Working through an antibody interface, one step at a time

The starting design was an antibody Fv set against a DNA-binding protein from Niallia, with its heavy chain (HC) beside the target's N-terminal stretch and its light chain (LC) across neighboring strands and loops. All structures here were computed, and every effect on binding is a prediction rather than a measurement.

Target sequence: MENQIKIICPIDCGNAPKKQVLKEVCMAFALKEITSILEELADNITWNNIGQTSISGKEQVKQALIDDHTDQPTEIHIETIITHGNTGFVNGMVLMKNHHNYAFCHVYQFTSAGKKGKIKEITSYIIKLI

Starting design: VH: QVQLVESGGGLVKPGGSLRLSCAASGFTFSKAWMNWVRQAPGKGLEWVGRIKSKSDGYTTDHAAPVKGRFAISRDDSENTLYLQMNSLKTEDTAVYYCTTLGYRDYVVDEDGLGVWGQGTMVTVSS VL: DIQMTQSPSSLSASVGDRVTITCRAGQSVDLRLNWYQQKPGKAPKLLIYAVRLRLSGVPSRFSGSGSGTDFTLTISSLQREDFATYYCQQYEGPPSFGGGTKVEIK

The two are predicted to dock like this:
Amino acid sequence: MENQIKIICPIDCGNAPKKQVLKEVCMAFALKEITSILEELADNITWNNIGQTSISGKEQVKQALIDDHTDQPTEIHIETIITHGNTGFVNGMVLMKNHHNYAFCHVYQFTSAGKKGKIKEITSYIIKLI
Amino acid sequence: QVQLVESGGGLVKPGGSLRLSCAASGFTFSKAWMNWVRQAPGKGLEWVGRIKSKSDGYTTDHAAPVKGRFAISRDDSENTLYLQMNSLKTEDTAVYYCTTLGYRDYVVDEDGLGVWGQGTMVTVSS
Amino acid sequence: DIQMTQSPSSLSASVGDRVTITCRAGQSVDLRLNWYQQKPGKAPKLLIYAVRLRLSGVPSRFSGSGSGTDFTLTISSLQREDFATYYCQQYEGPPSFGGGTKVEIK
């Protein structure tokens, strides 16, 4: 029985400090490593799941992650990571064991463009694949 | 540089045995699932079997035509994959490739994805 | 065992042609399908994984589409180096390959 999640990212998807942060955040979500996720978030984080929910506050994000009962993915394919200034973008797709696969796009706003910036906003577009 | 090199092919009579080796370099072999794939002359590709990584317990799977006759093993300290072939038949005549096929244990980059050796020829003939 | 049926088994085409190769699975493989290119005397080369994701260095004229049981590899403008045999391969279950499509110069 396979208990591991395969994560595939092009060679250049971590070739800058903020790209590496976003790559690690995607991995932490996939592995449900809540502490690692929260370390990258600003206290006043907002997480907007377009067409679904909006979550404000680091503690509320923590609770939402704890309460998440969805199955873990079997594969995560990161297609593109782009960073410019205090904005970041990651897209890709997720393959599920139950075949309820989805494409995702996450847009991140950081508190600053520097290496010490935290994620203050996530806007997520999640599209079920047919 | 990522590389797989097969060896141990040759001529063998039906009912005989042969052991193939595959030397790996340039990627983390111990984390990869490893596969054998064969190709009979003028024919298509046929999956033979695989061995999973240490974290997956080194479990193996084989295609039906070779189950019980072929055994896959690995030595992570030597970065080497093996195929023990017993009770060989003429229909086992093929070039044998070792390959990652695009399965990896836990991987965050693609340079080990889809790696193939150049193959070693096995001829089973009276 | 998930059977993969590939068509056509061969085709003749000229440089610049649009080429379409299809692959059908005997049961759903979802998006777990790869495409390989093989030239005579050489090992196969992975082009596309998970239906549509090109490996780095694979030209953009190669594209994949489909889901479930029906899949397509398209070469939008065939080049001299593209004359080869192409294979689909599913990984939903234990791996299996289609029979191959030989693309020949007209």

Residues are numbered sequentially along each chain, without an antibody numbering scheme. The HC reached target Gln4, Lys6, Pro10 and Ile11, mostly through CDR-H3. The LC made the broader contact, including target Glu75, Leu95 and His99. Each step was made on the best design so far, called the template, and compared with it.

The first step was HC Y103R/Y106N in CDR-H3. Tyr103 had rested against target Lys6, while Tyr106 grazed target Ile5, Ile7, Met27 and Leu31. The computed result was much weaker binding, and the variant could not be placed reliably. Arginine near a lysine and asparagine near a greasy patch are both plausible mismatches, but their effects could not be separated.

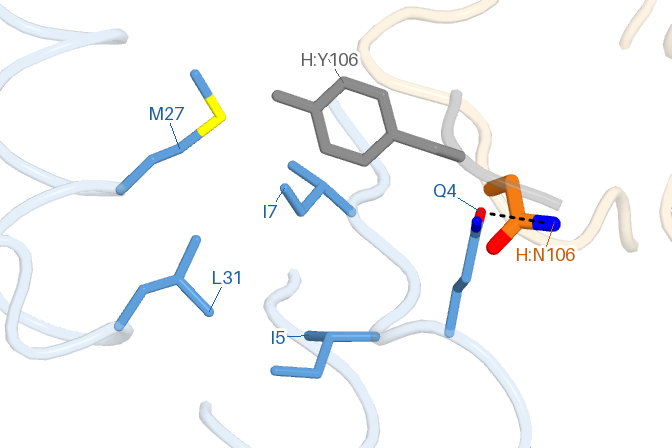
HC Y106N near target Ile5, Ile7, Met27 and Leu31, with the old side chain gray, the new one orange and target residues blue. In every panel, a dashed line is a polar contact in that particular model; the text follows the consensus of the predictions, so the two can differ.

Next came LC Y91L in CDR-L3, where the tyrosine lay against target Glu75 and hydrogen bonded to it. The takeaway was a sharp deterioration in predicted binding, with no dependable pose. Leucine has no hydroxyl to offer a carboxylate, which probably left the glutamate short of a partner.

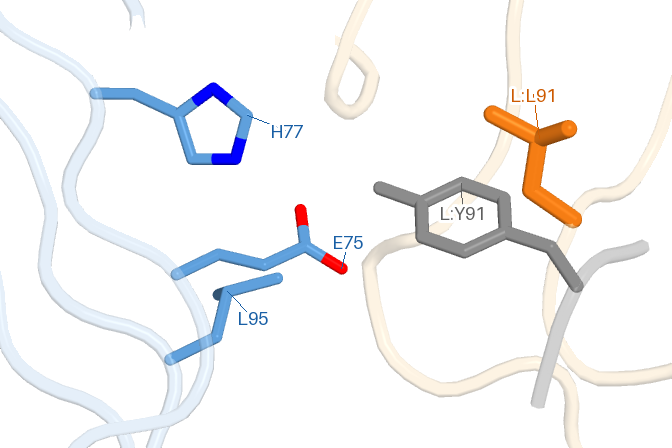
LC Y91L with target Glu75, His77 and Leu95.

HC E110F was then paired with LC R32K. Glu110, in CDR-H3, had touched target Pro10 and Ile11. Arg32, in CDR-L1, had hydrogen bonded to target Thr74 and the Met96 backbone, formed a salt bridge with Glu75 and leaned on Leu95. Carrying both, the binder was predicted to be badly impaired, and its position became uncertain. Lysine keeps the charge but lacks arginine's spread of hydrogen-bond donors, though the bulky phenylalanine could equally have been responsible.

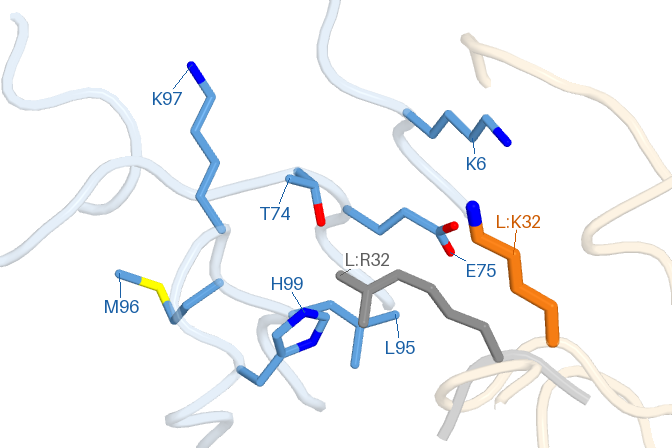
LC R32K with target Thr74, Glu75, Leu95 and Met96.

HC D109F replaced a CDR-H3 aspartate that only brushed target Cys9. Modelled binding afterward was weaker, with no trustworthy pose. So faint an original contact does not explain the loss.

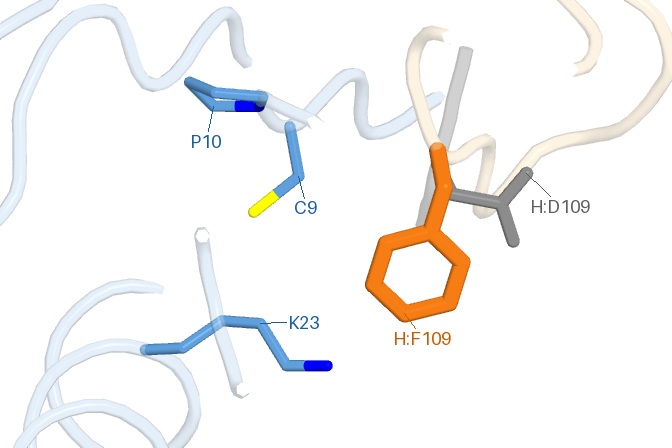
HC D109F with target Cys9, Pro10 and Lys23.

HC D105Y, in the same loop, changed an aspartate that hydrogen bonded to target Gln4. Introduced into this binder, it impaired predicted binding and left the docking unclear. A large ring may have been unable to reproduce the short side chain's polar contact.

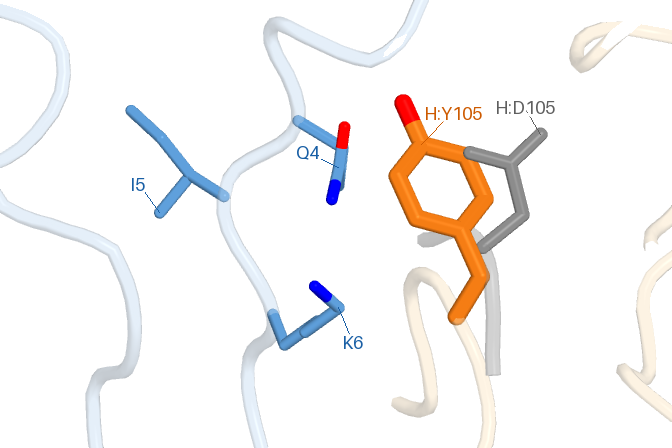
HC D105Y with target Gln4, Ile5 and Lys6.

HC E110S put serine in place of the glutamate beside target Pro10 and Ile11. The variant's predicted grip tightened greatly, and it became the template. Ser110 made only glancing contact with target Ile8 and Cys9. Elsewhere, framework residue LC Tyr49 traded target His77 for Glu75, LC Arg32 lost its salt bridge, and LC Leu31 left target Asn101. Perhaps a small, neutral residue let CDR-H3 settle better along the target.

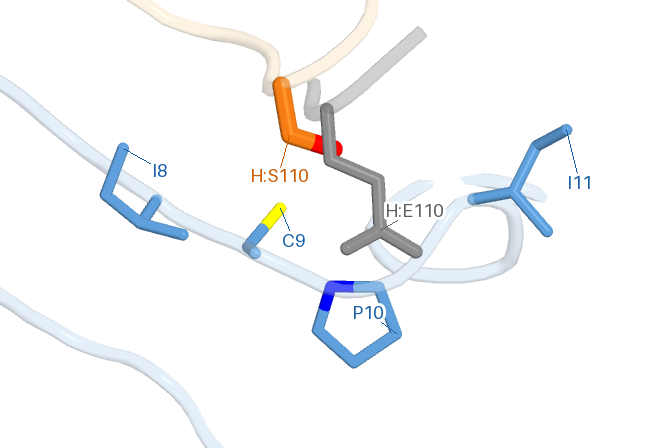
HC E110S with target Ile8, Cys9, Pro10 and Ile11.

HC Y106K followed, at a tyrosine now skimming target Lys6 and Ile7. Computed binding was far weaker. The lysine lay against target Gln4, HC Trp33 reached target Glu2, and LC Tyr49 lost target Glu75. The LC Arg32 salt bridge and the LC Leu31 contact with target Asn101 both returned. The binder seems to have shifted, and regaining a salt bridge was no guarantee of a better interface.

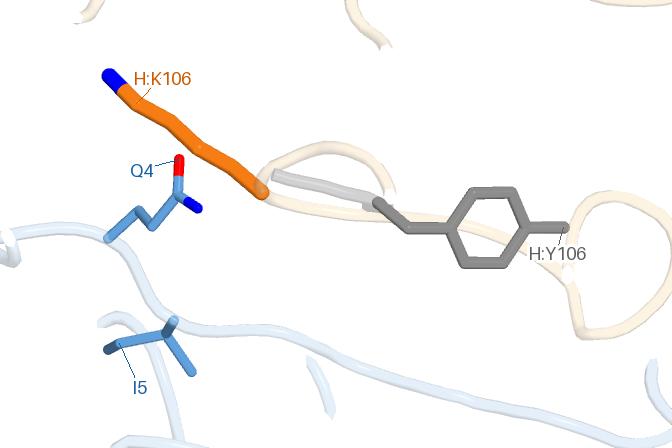
HC Y106K with target Gln4 and Ile5, the old binder laid onto the new pose.

LC D30N/R32Y altered CDR-L1. Asp30 had touched target His99 and hydrogen bonded to Asn101, and Arg32 still bonded to target Thr74 and the Met96 backbone. Here the prediction was a steep decline in binding, without a reliable pose. Both variants lacking Arg32 thus fared poorly, suggesting that its hydrogen bonds mattered, but each carried a second substitution.

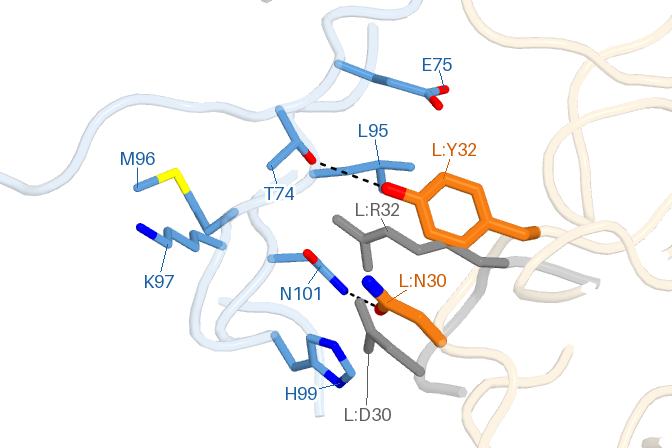
LC D30N/R32Y with target Thr74, Met96, His99 and Asn101.

HC L101D changed a CDR-H3 leucine that had no consistent contact with the target. With it, the binder improved in predicted binding and became the template. Asp101 made a backbone hydrogen bond to target Lys6, and HC Val107 gained contact with target Lys23. A negative charge near the lysine probably helped, as may a repositioning of the loop.

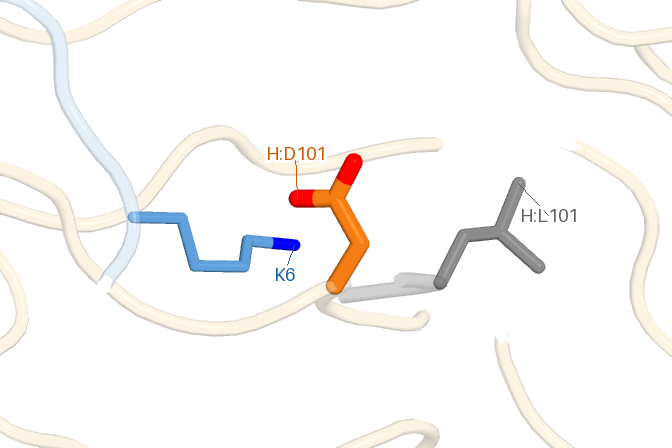
HC L101D with target Lys6, the old binder laid onto the new pose.

The next step was HC S53F/Y106K. Ser53, in CDR-H2, had made no lasting contact, and Tyr106 lightly touched target Ile5, Ile7 and Met27. Binding was predicted to be stronger, and both substitutions entered the template. Phe53 lay against target Gln4, while Lys106 just reached target Ile7 and Met27. HC Ser55 gained a hydrogen bond to target Gln4, and HC Arg104 met target Gln4 and Ile5. It is tempting to credit the phenylalanine, since Y106K alone had done badly, but that template lacked Asp101 and S53F was never tried alone.

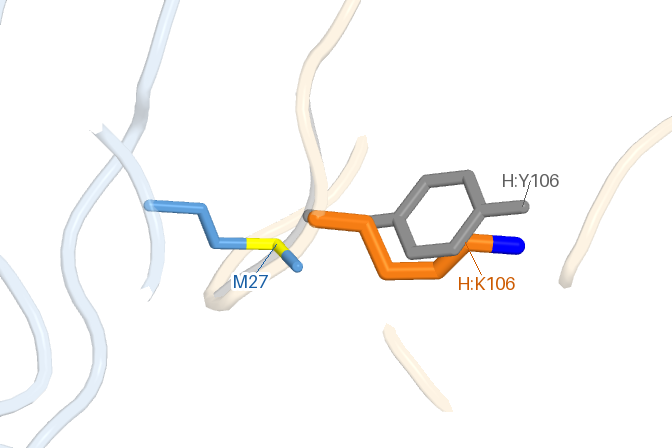
HC Y106K with target Met27.

HC D105W came next. By now the aspartate touched target Leu31 and hydrogen bonded to the target Ile5 backbone through both its main chain and its side chain. In this binder, the substitution reduced expected binding. Trp105 merely grazed target Asn3, and HC Trp33 and Ser55 lost their hydrogen bonds to target Gln4, although HC Asp109 gained a salt bridge with target Lys23. As with tyrosine, a bulky ring seemed ill suited to this position.

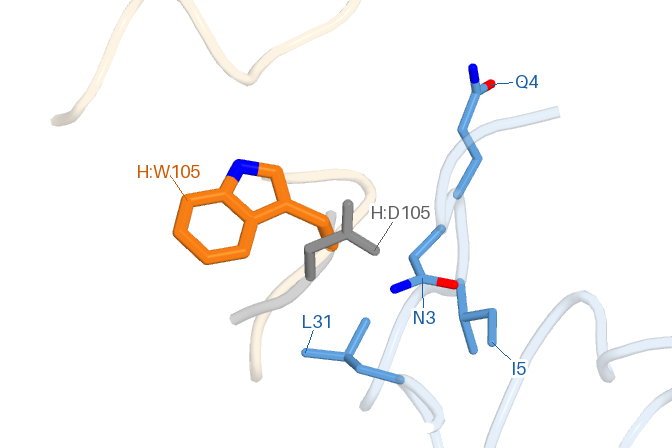
HC D105W with target Asn3, Gln4, Ile5 and Leu31.

HC S55D/R104K changed a CDR-H2 serine bonded to target Gln4 and a CDR-H3 arginine lying along target Gln4, Ile5 and the like-charged Lys6. The modelled grip loosened. Asp55 scarcely reached Gln4, and Lys104 kept that contact but remained near Lys6. HC Trp33 lost its bond to target Gln4, and HC Asp105 its bonds to target Ile5. Either substitution could have unsettled this network.

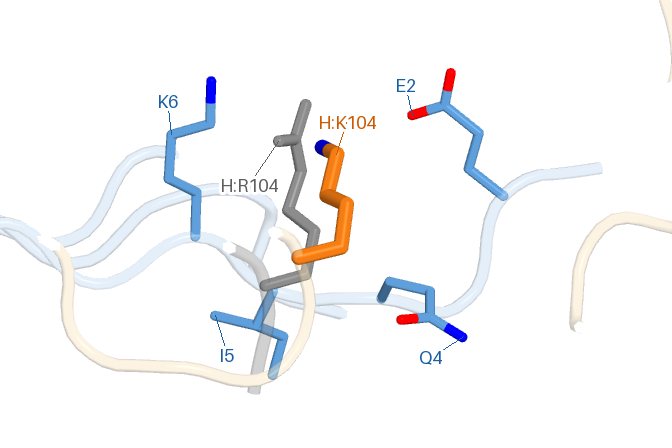
HC R104K with target Glu2, Gln4, Ile5 and Lys6.

LC L31G removed a CDR-L1 side chain that sat against target Leu95. The calculation gave much weaker binding and no convincing pose. Glycine probably cost a hydrophobic contact and may also have made the loop floppier.

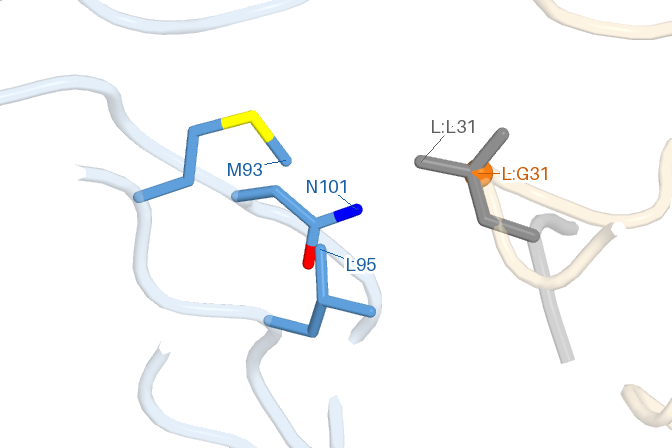
LC L31G with target Met93, Leu95 and Asn101.

HC K106Q/L113K changed two CDR-H3 residues, the lysine skimming target Ile7 and Met27 and a leucine resting on target Ile8. Predicted binding deteriorated sharply. Gln106 remained peripheral, while Lys113 still touched Ile8 but brought positive charge close to target Lys6. LC Tyr49 lost its hold on that lysine, and new LC contacts with target His77 and Asn101 did not compensate. Repulsion is a reasonable guess, though L113K was not isolated.

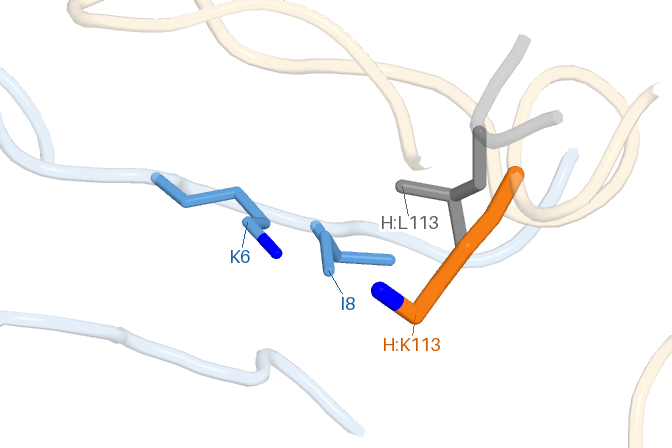
HC L113K with target Lys6 and Ile8.

The best design carried HC S53F/L101D/Y106K/E110S with an unchanged LC. It had a confidently modelled interface and far stronger predicted binding than the start.

Final design: VH: QVQLVESGGGLVKPGGSLRLSCAASGFTFSKAWMNWVRQAPGKGLEWVGRIKFKSDGYTTDHAAPVKGRFAISRDDSENTLYLQMNSLKTEDTAVYYCTTDGYRDKVVDSDGLGVWGQGTMVTVSS VL: DIQMTQSPSSLSASVGDRVTITCRAGQSVDLRLNWYQQKPGKAPKLLIYAVRLRLSGVPSRFSGSGSGTDFTLTISSLQREDFATYYCQQYEGPPSFGGGTKVEIK

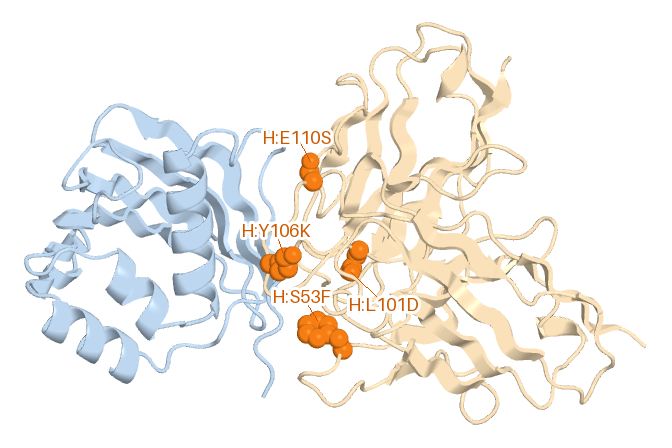
The final complex, with the target pale blue, the binder pale orange and the side chains that differ from the start as orange spheres.

For this target, the predictions favor a CDR-H3 that runs along the N-terminal stretch, with the backbones of HC Asp105, Val108 and Ser110 bonding to target Ile5, Ile7 and Cys9. They favor a small residue at HC 110 and aspartate at HC 101, which formed a salt bridge with target Lys6 in the final model. Target Gln4 was held by the rings of HC Trp33 and Phe53 and the hydroxyl of HC Ser55, and target Ile8 by hydrophobic HC Leu113.

On the LC, they favor keeping Tyr91 for target Glu75 and Leu31 for target Leu95, and less certainly Arg32 for target Thr74 and Met96. They argue against aromatic bulk at HC 105 or 109, against stripping away those LC contacts and, tentatively, against adding positive charge near target Lys6.